The target is a cytochrome c from Flavobacteriales, possibly a single domain of it.

Target sequence: MKFISIAFFLISCQNSDLSTTKKFIPNMYEESEMALFMRCIYEENSKMKKGIITGTPPNRFPSYFLNIFNSKLTNDKPYSENLITYSKVYIDNVRTLFDTVSPISLKTRYNNSINTCIACHTSECAGPIPSIKKLLIK

The site is mostly helical. It includes target residues E81, T85, Y86 and V89, a stretch from T108 to S123 containing N112 and N115, and the loop residue I104.

The binder is a nanobody, numbered sequentially along its chain, that starts as: QVQLQESGGGLVQPGGSLRLSCAASGDISSISFIGWYRQSPGKQRELVATILLKPGPLHVYSVKGRFTISRENAKNAWYLQMNSLKPEDTGVYYCHALGQDGTDSWGQGTQVTVSS

Here is the predicted structure of the unmutated complex.
Amino acid sequence: MKFISIAFFLISCQNSDLSTTKKFIPNMYEESEMALFMRCIYEENSKMKKGIITGTPPNRFPSYFLNIFNSKLTNDKPYSENLITYSKVYIDNVRTLFDTVSPISLKTRYNNSINTCIACHTSECAGPIPSIKKLLIK
Amino acid sequence: QVQLQESGGGLVQPGGSLRLSCAASGDISSISFIGWYRQSPGKQRELVATILLKPGPLHVYSVKGRFTISRENAKNAWYLQMNSLKPEDTGVYYCHALGQDGTDSWGQGTQVTVSS
Repeated sequence: MKFISIAFFLISCQNSDLSTTKKFIPNMYEESEMALFMRCIYEENSKMKKGIITGTPPNRFPSYFLNIFNSKLTNDKPYSENLITYSKVYIDNVRTLFDTVSPISLKTRYNNSINTCIACHTSECAGPIPSIKKLLIK
Repeated sequence: QVQLQESGGGLVQPGGSLRLSCAASGDISSISFIGWYRQSPGKQRELVATILLKPGPLHVYSVKGRFTISRENAKNAWYLQMNSLKPEDTGVYYCHALGQDGTDSWGQGTQVTVSS
């Protein structure tokens, strides 16, 4: 099994103002795994946006994004059907960013992935939506 | 901007079916998602079904297996097919469009009432 799973994989969020540690050990003890995960993917999408704009687009799927399916919510609440549904949509869209033969522009595919975040948060927790909109490429 | 108009709501008996329609006008080429939401009395809006608009095969994401979202080719219209309706499905059903620029639009809603 070719998991360079641990240090390289877990450190993908280390450029965040709120750092995470290996295997999702939080620096901010009071936050859920899902909240920390959401901040990590925000920072990764910010890097993707910059790379797309500057002509250095992402070249491999960040497999830790799959933790959207298993990051614990506050008080270990079960996932809603909305969260499950949009998590599948999100992962599908992120995978398309690495399709080298797609007839759809990288900007459009990236913006579709960010709009998945907005669509989910419309039903779940609207507070982050203004920040998520800043990830869109104009 | 996108303008949305729902239709097809009404009164239906439990076990029955309805097909809601959402007609879109304006800058339709910029739409990323079309979705159906419902709002039951005293509750917040909740997602019923959504579809990502992209070239090629469309993927439909439905929260309830009894409900299916679809698009009519050559028309700027989307449908919500609702089958095996239950009294708990009573509410106002809204069409929602999310644009590539992150702006959203809502229709006025269409009432669905499921009662004997």

All structures and binding outcomes here are computed, not measured. Each round makes substitutions in the template, the best design so far, and is compared with it.

## Round 1

Q: Binder Q100, in CDR3, hydrogen-bonds to target N112 and, through its backbone, to N115. Is Q100W predicted to make the binder stick better?

A: No, it makes predicted binding worse. No reliable pose emerges. Tryptophan may be hard to accommodate in this version of the loop.

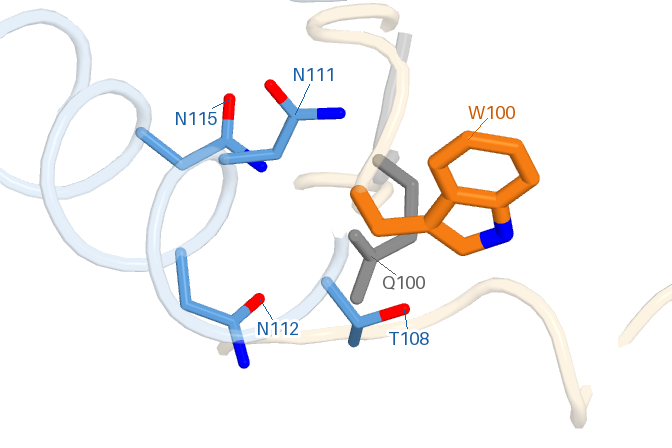
Q100W beside target T108, N111, N112 and N115, with the old side chain gray, the new one orange and target residues blue. Only one of the repeated predictions is pictured each time, with dashes for its possible hydrogen bonds; the description keeps to bonds found in a majority of the models.

## Round 2

Q: In CDR1, S32 hydrogen-bonds to target N112. In CDR3, L98 rests on target N115, I118 and A119, D101 grazes L136, and G102's backbone bonds to K133. Does S32Y+L98N+D101Y+G102V strengthen modelled binding?

A: No, modelled binding gets much weaker. The pose is uncertain, and no single substitution can be blamed.

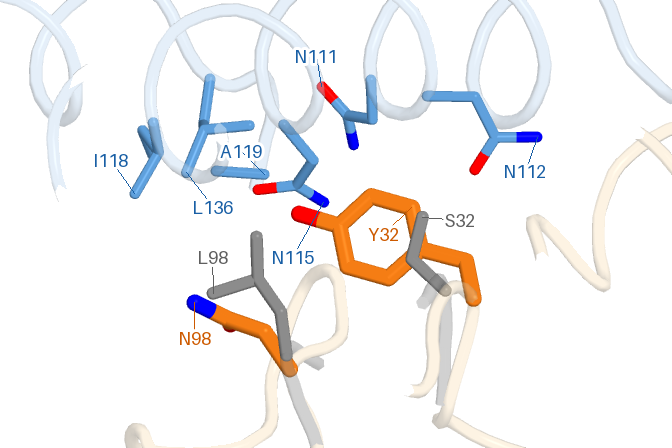
L98N and S32Y near target N112, N115 and I118, overlaid on the earlier pose.

## Round 3

Q: Compared with the template, where Q100 bonds to target N112 and N115, does Q100R improve predicted binding?

A: No, it declines sharply, without a dependable pose. Arginine's positive charge may sit poorly near target K107 and R109.

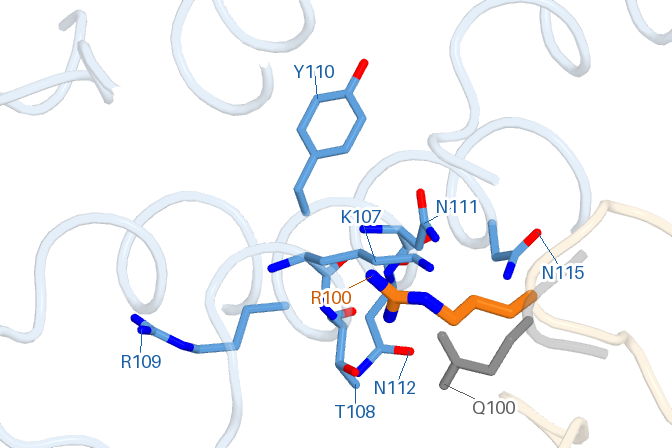
Q100R near target K107, R109, N112 and N115, overlaid on the earlier pose.

## Round 4

Q: Binder L98 lies against target N115, I118 and A119. Should L98T make the modelled binder stick better?

A: No, predicted binding is far worse, and the model cannot settle on a placement. The shorter, more polar threonine probably covers this largely nonpolar patch less well.

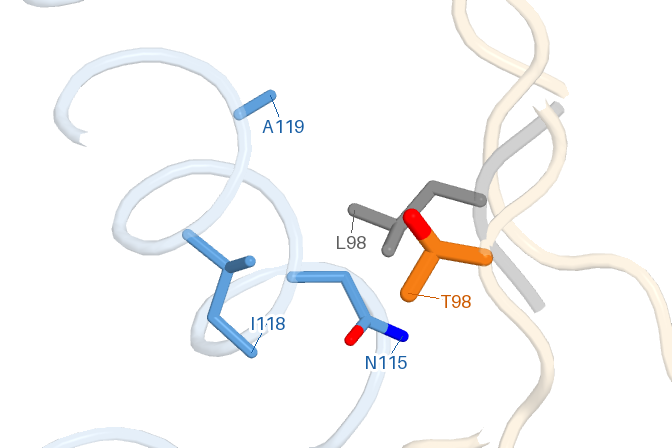
L98T with target N115, I118 and A119.

## Round 5

Q: In CDR3, L98 contacts target N115, I118 and A119, Q100 bonds to N112 and N115, D101 brushes L136, and G102 bonds to K133. Does L98D+Q100R+D101A+G102D strengthen predicted binding?

A: No, it gets much weaker, with no trustworthy pose. Q100R already fares badly alone, and a charge against target I118 may add to the cost.

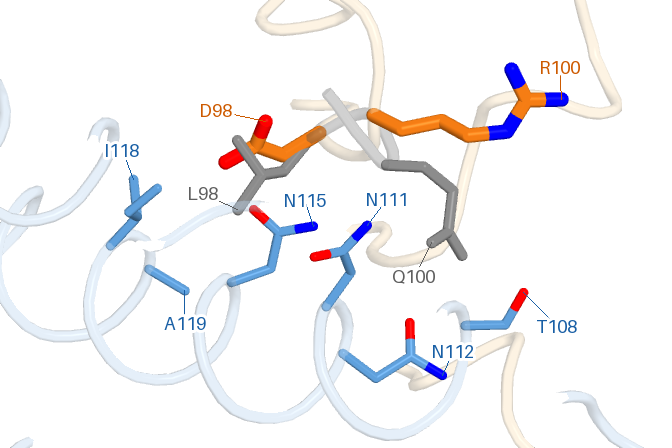
L98D and Q100R near target N112, N115 and I118, overlaid on the earlier pose.

## Round 6

Q: Binder S32, Q100 and CDR2's L52 all meet target N112, while L98 covers I118 and its neighbors. Does S32Q+L52M+L98F+Q100F improve on the template's computed binding?

A: No, it declines steeply, and the binder's placement is unresolved. Crowding by larger side chains is plausible, but their effects cannot be separated.

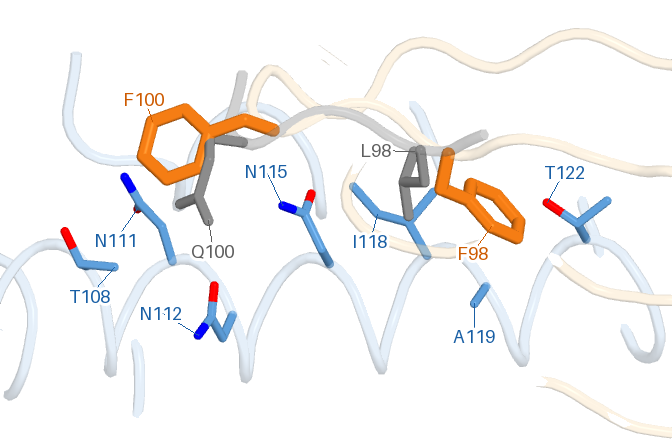
L98F and Q100F with target N112, N115, I118 and T122.

## Round 7

Q: The backbone of binder G102 hydrogen-bonds to target K133. Is G102N expected to make the binder stick better?

A: No, predicted binding is far worse, and no convincing pose appears. CDR3 may need glycine's small size or backbone freedom here.

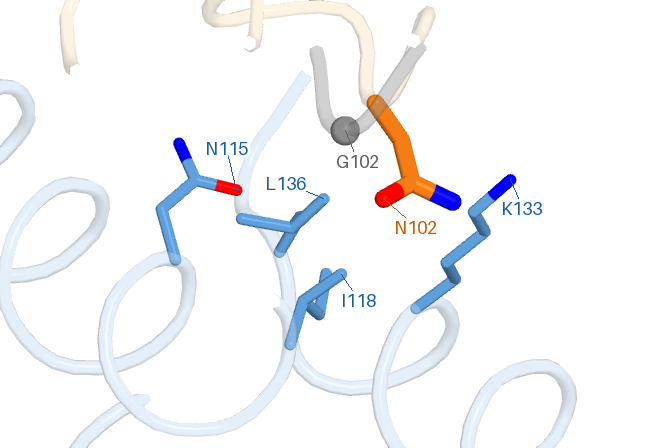
G102N near target N115, I118, K133 and L136, overlaid on the earlier pose.

## Round 8

Q: Binder T50, in CDR2, presses against target Y86. Does T50S strengthen modelled binding?

A: No, it gets much weaker, and the pose becomes doubtful. Serine lacks a methyl group that may support the target's ring or the binder's own packing, though that hardly explains so large a drop.

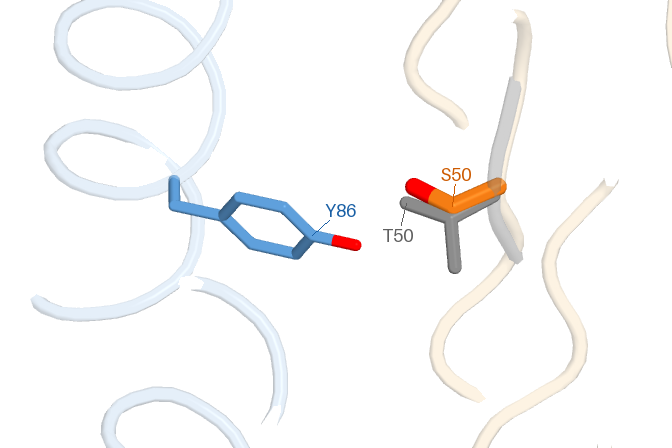
T50S beside target Y86, overlaid on the earlier pose.

## Round 9

Q: Compared with the template, where S32 hydrogen-bonds to target N112, does S32N improve predicted binding?

A: Yes, it improves, and S32N enters the template. N32 bonds to both target N112 and N115 and also leans on N115, while binder Q100 loses its bond to N112. Asparagine's amide reaches farther than serine's hydroxyl and can both donate and accept hydrogen bonds, which likely suits the target's paired asparagines.

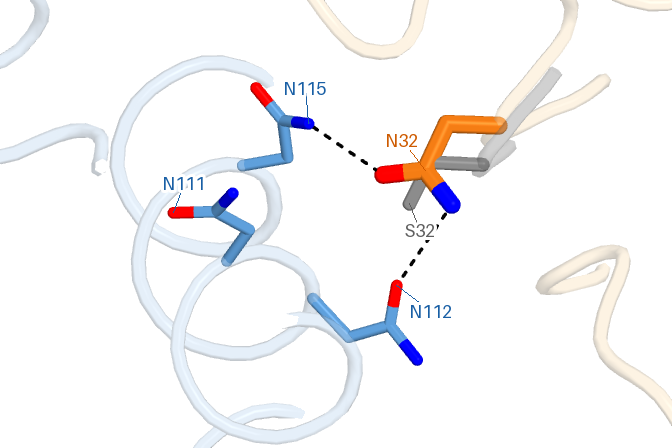
S32N with target N111, N112 and N115.

## Round 10

Q: Binder P55, in CDR2, sits against target I104. Does P55T make the binder stick better in the model?

A: Yes, predicted binding improves greatly, and P55T is kept. T55 only skims target I104 and N112, but binder K54 gains a backbone hydrogen bond to N112, while G102 loses its bond to K133. Removing proline's rigid ring probably lets CDR2 settle differently.

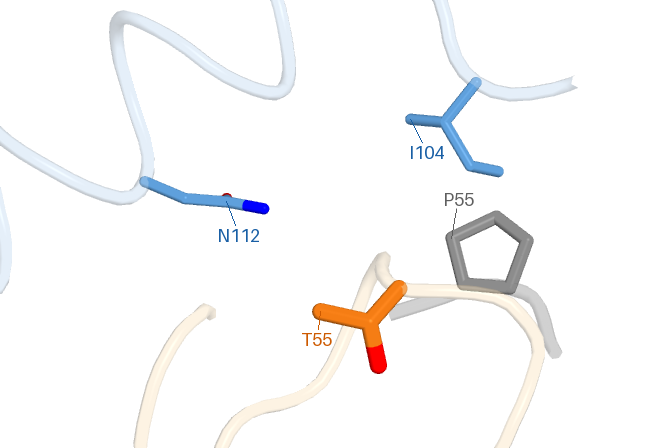
P55T with target I104 and N112.

## Round 11

Q: In CDR1, F33 contacts target V89, N115 and T116. In CDR3, L98 covers target N115, I118 and A119, Q100's backbone bonds to N115, and T103 grazes K133. Does F33Q+L98H+Q100Y+T103D strengthen predicted binding?

A: No, it gets much weaker, leaving no credible pose. Making two hydrophobic contact residues polar is a likely cause, though neither is isolated here.

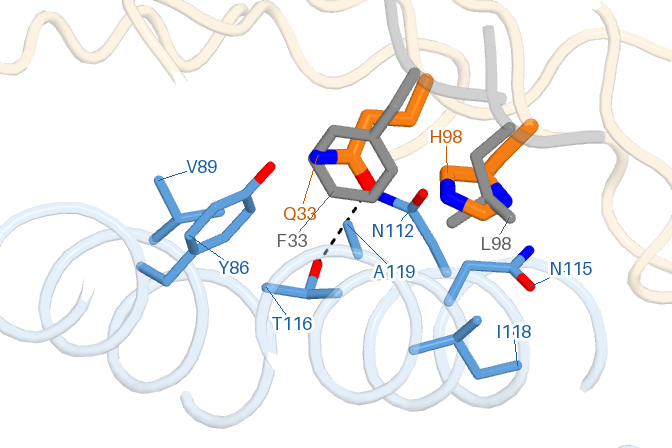
F33Q and L98H with target V89, N115, T116, I118 and A119.

## Round 12

Q: Binder I34, in CDR1, has no stable target contact. The backbones of K54 and Q100 bond to target N112 and N115 respectively, and G99 brushes N115. Does I34L+K54L+G99L+Q100W improve on the template's predicted binding?

A: Yes, it improves, and all four substitutions carry forward. L34 still makes no lasting contact. L54 lies on target I104 and N112, L99's backbone bonds to N115, and W100 spreads over T108, N111 and N112. Binder L52 and L58 gain contact with target V89, and F33 trades V89 for A119. Binder T50 leaves target Y86, and N32 packs less against N115.

Broader packing may explain the gain, but no one substitution earns the credit. Q100W alone fares worse in round 1, so its effect apparently depends on its surroundings.

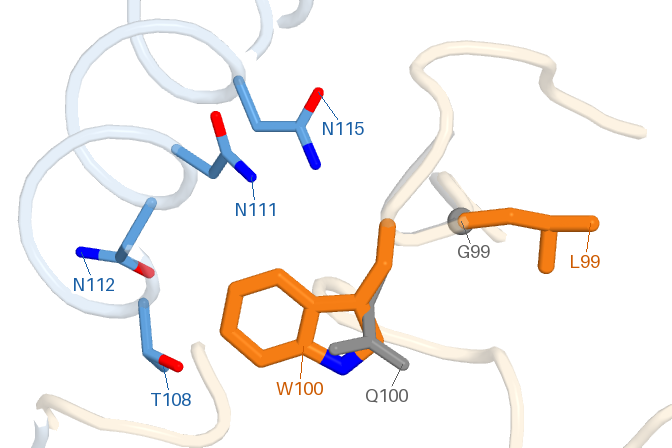
Q100W and G99L with target T108, N111, N112 and N115.

## Round 13

Q: Binder G102 now lightly touches target N115, I118, K133 and L136. Is G102F predicted to make the binder stick better?

A: No, it makes predicted binding far worse, and the pose cannot be trusted. As with asparagine, the loop may lack the room or flexibility for a side chain here.

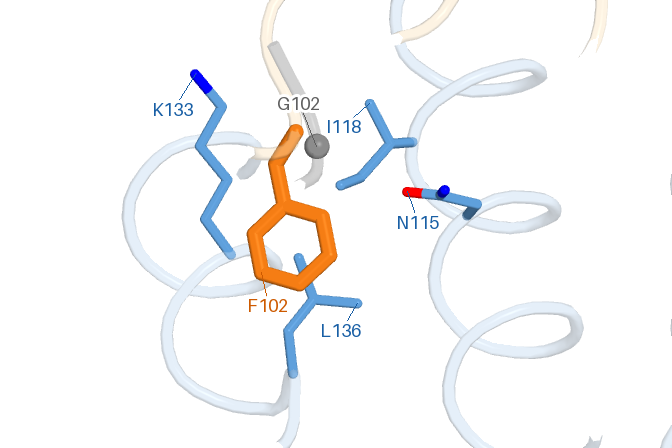
G102F near target N115, I118, K133 and L136, overlaid on the earlier pose.

## Round 14

Q: Binder G56, in CDR2, makes no consistent contact with the target. Does G56P strengthen computed binding?

A: No, it gets much weaker. P56 has no steady contact either, but binder F33 and T50 gain contact with target Y86, and L52 loses V89. Proline probably restricts the loop and shifts how the binder sits.

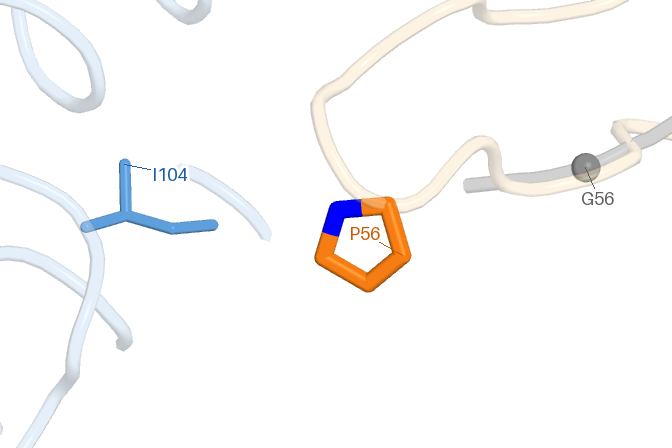
G56P near target I104, with the old binder overlaid on the new pose.

## Round 15

Q: Compared with the template, where L99's backbone bonds to target N115, does L99I improve predicted binding?

A: No, it declines. I99 keeps the same bond, so the contacts do not explain the result. Isoleucine branches closer to the backbone and may suit the loop's shape less well.

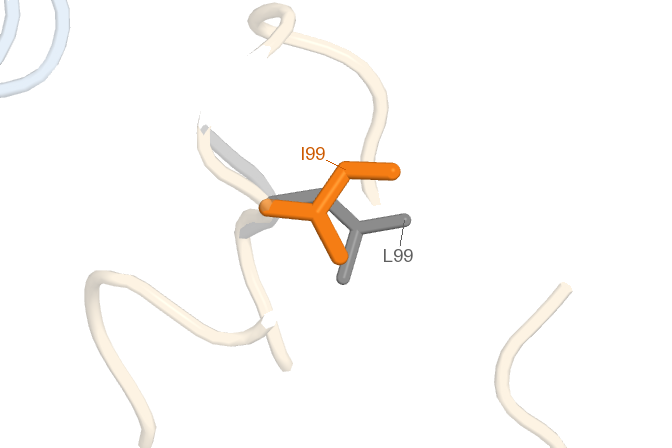
L99I, with no target residue near enough to draw.

## Round 16

Q: Binder L54 rests on target I104 and N112. Should L54V make the modelled binder stick better?

A: No, predicted binding is far worse. V54 keeps I104 but loses N112. Binder F33 moves from target A119 to V89, Y61 gains V89 and a hydrogen bond to D92, L58 loses V89, and V60 loses E81. Valine seems too short to span both partners, letting the interface shift.

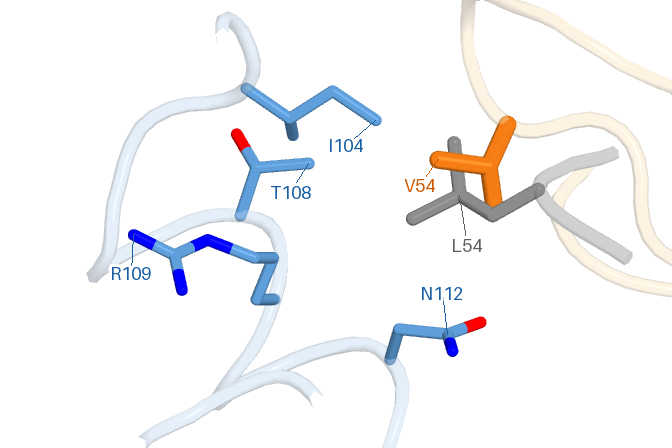
L54V with target I104, T108, R109 and N112.

## Round 17

Q: Binder T55 now just brushes target N93. Does T55Y strengthen predicted binding?

A: No, it stays about the same, and the template keeps threonine. Y55 also only grazes N93, while binder L52 loses contact with target V89. This fits the idea that round 10 gains mainly from removing proline.

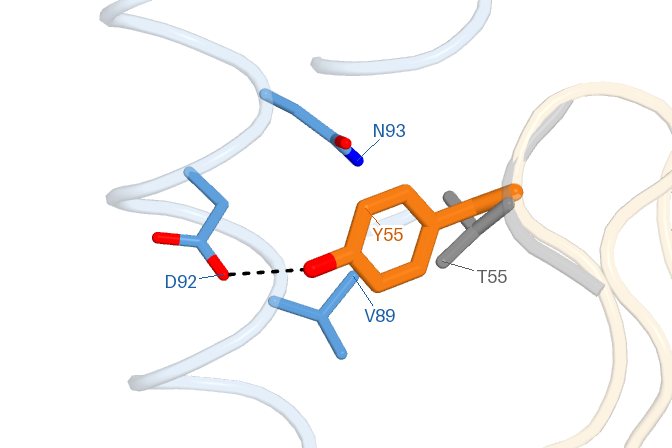
T55Y with target V89, D92 and N93.

## The resulting design

The best design is the round 12 template, which carries S32N+I34L+K54L+P55T+G99L+Q100W. It is predicted to bind far better than the start, with a confidently modelled interface.

Final sequence: QVQLQESGGGLVQPGGSLRLSCAASGDISSINFLGWYRQSPGKQRELVATILLLTGPLHVYSVKGRFTISRENAKNAWYLQMNSLKPEDTGVYYCHALLWDGTDSWGQGTQVTVSS

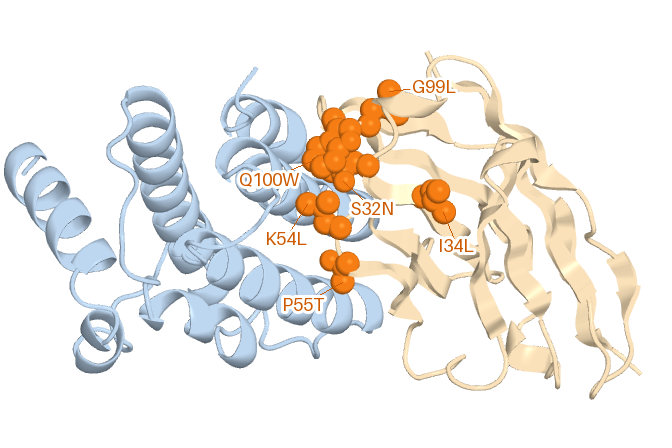
The final complex, with the target pale blue, the binder pale orange and side chains that differ from the start as orange spheres.

## What the target wants

The predictions favor hydrogen bonds to target N112 and N115, surrounded by hydrophobic packing. Binder N32 supplies an amide that reaches both, and L99's backbone also bonds to N115. Around them, leucine at 98 covers target I118 and A119, F33 lies on N115, T116 and A119, and leucine at 54 spans I104 and N112. W100 covers target T108, N111 and N112, but is favored only in combination with other substitutions.

Binder L52 and L58 meet target V89, and the framework extends the interface. Its Y37 bonds to target Y86, L47 contacts T85 and Y86, residues 60 to 62 engage E81, and W106 rests on T122.

The models also favor keeping binder G102, G56 and T50, while position 55 accepts threonine or tyrosine. They argue against proline at 55 or 56, arginine at 100, and swapping the leucines at 54, 98 and 99 for side chains that branch next to the backbone.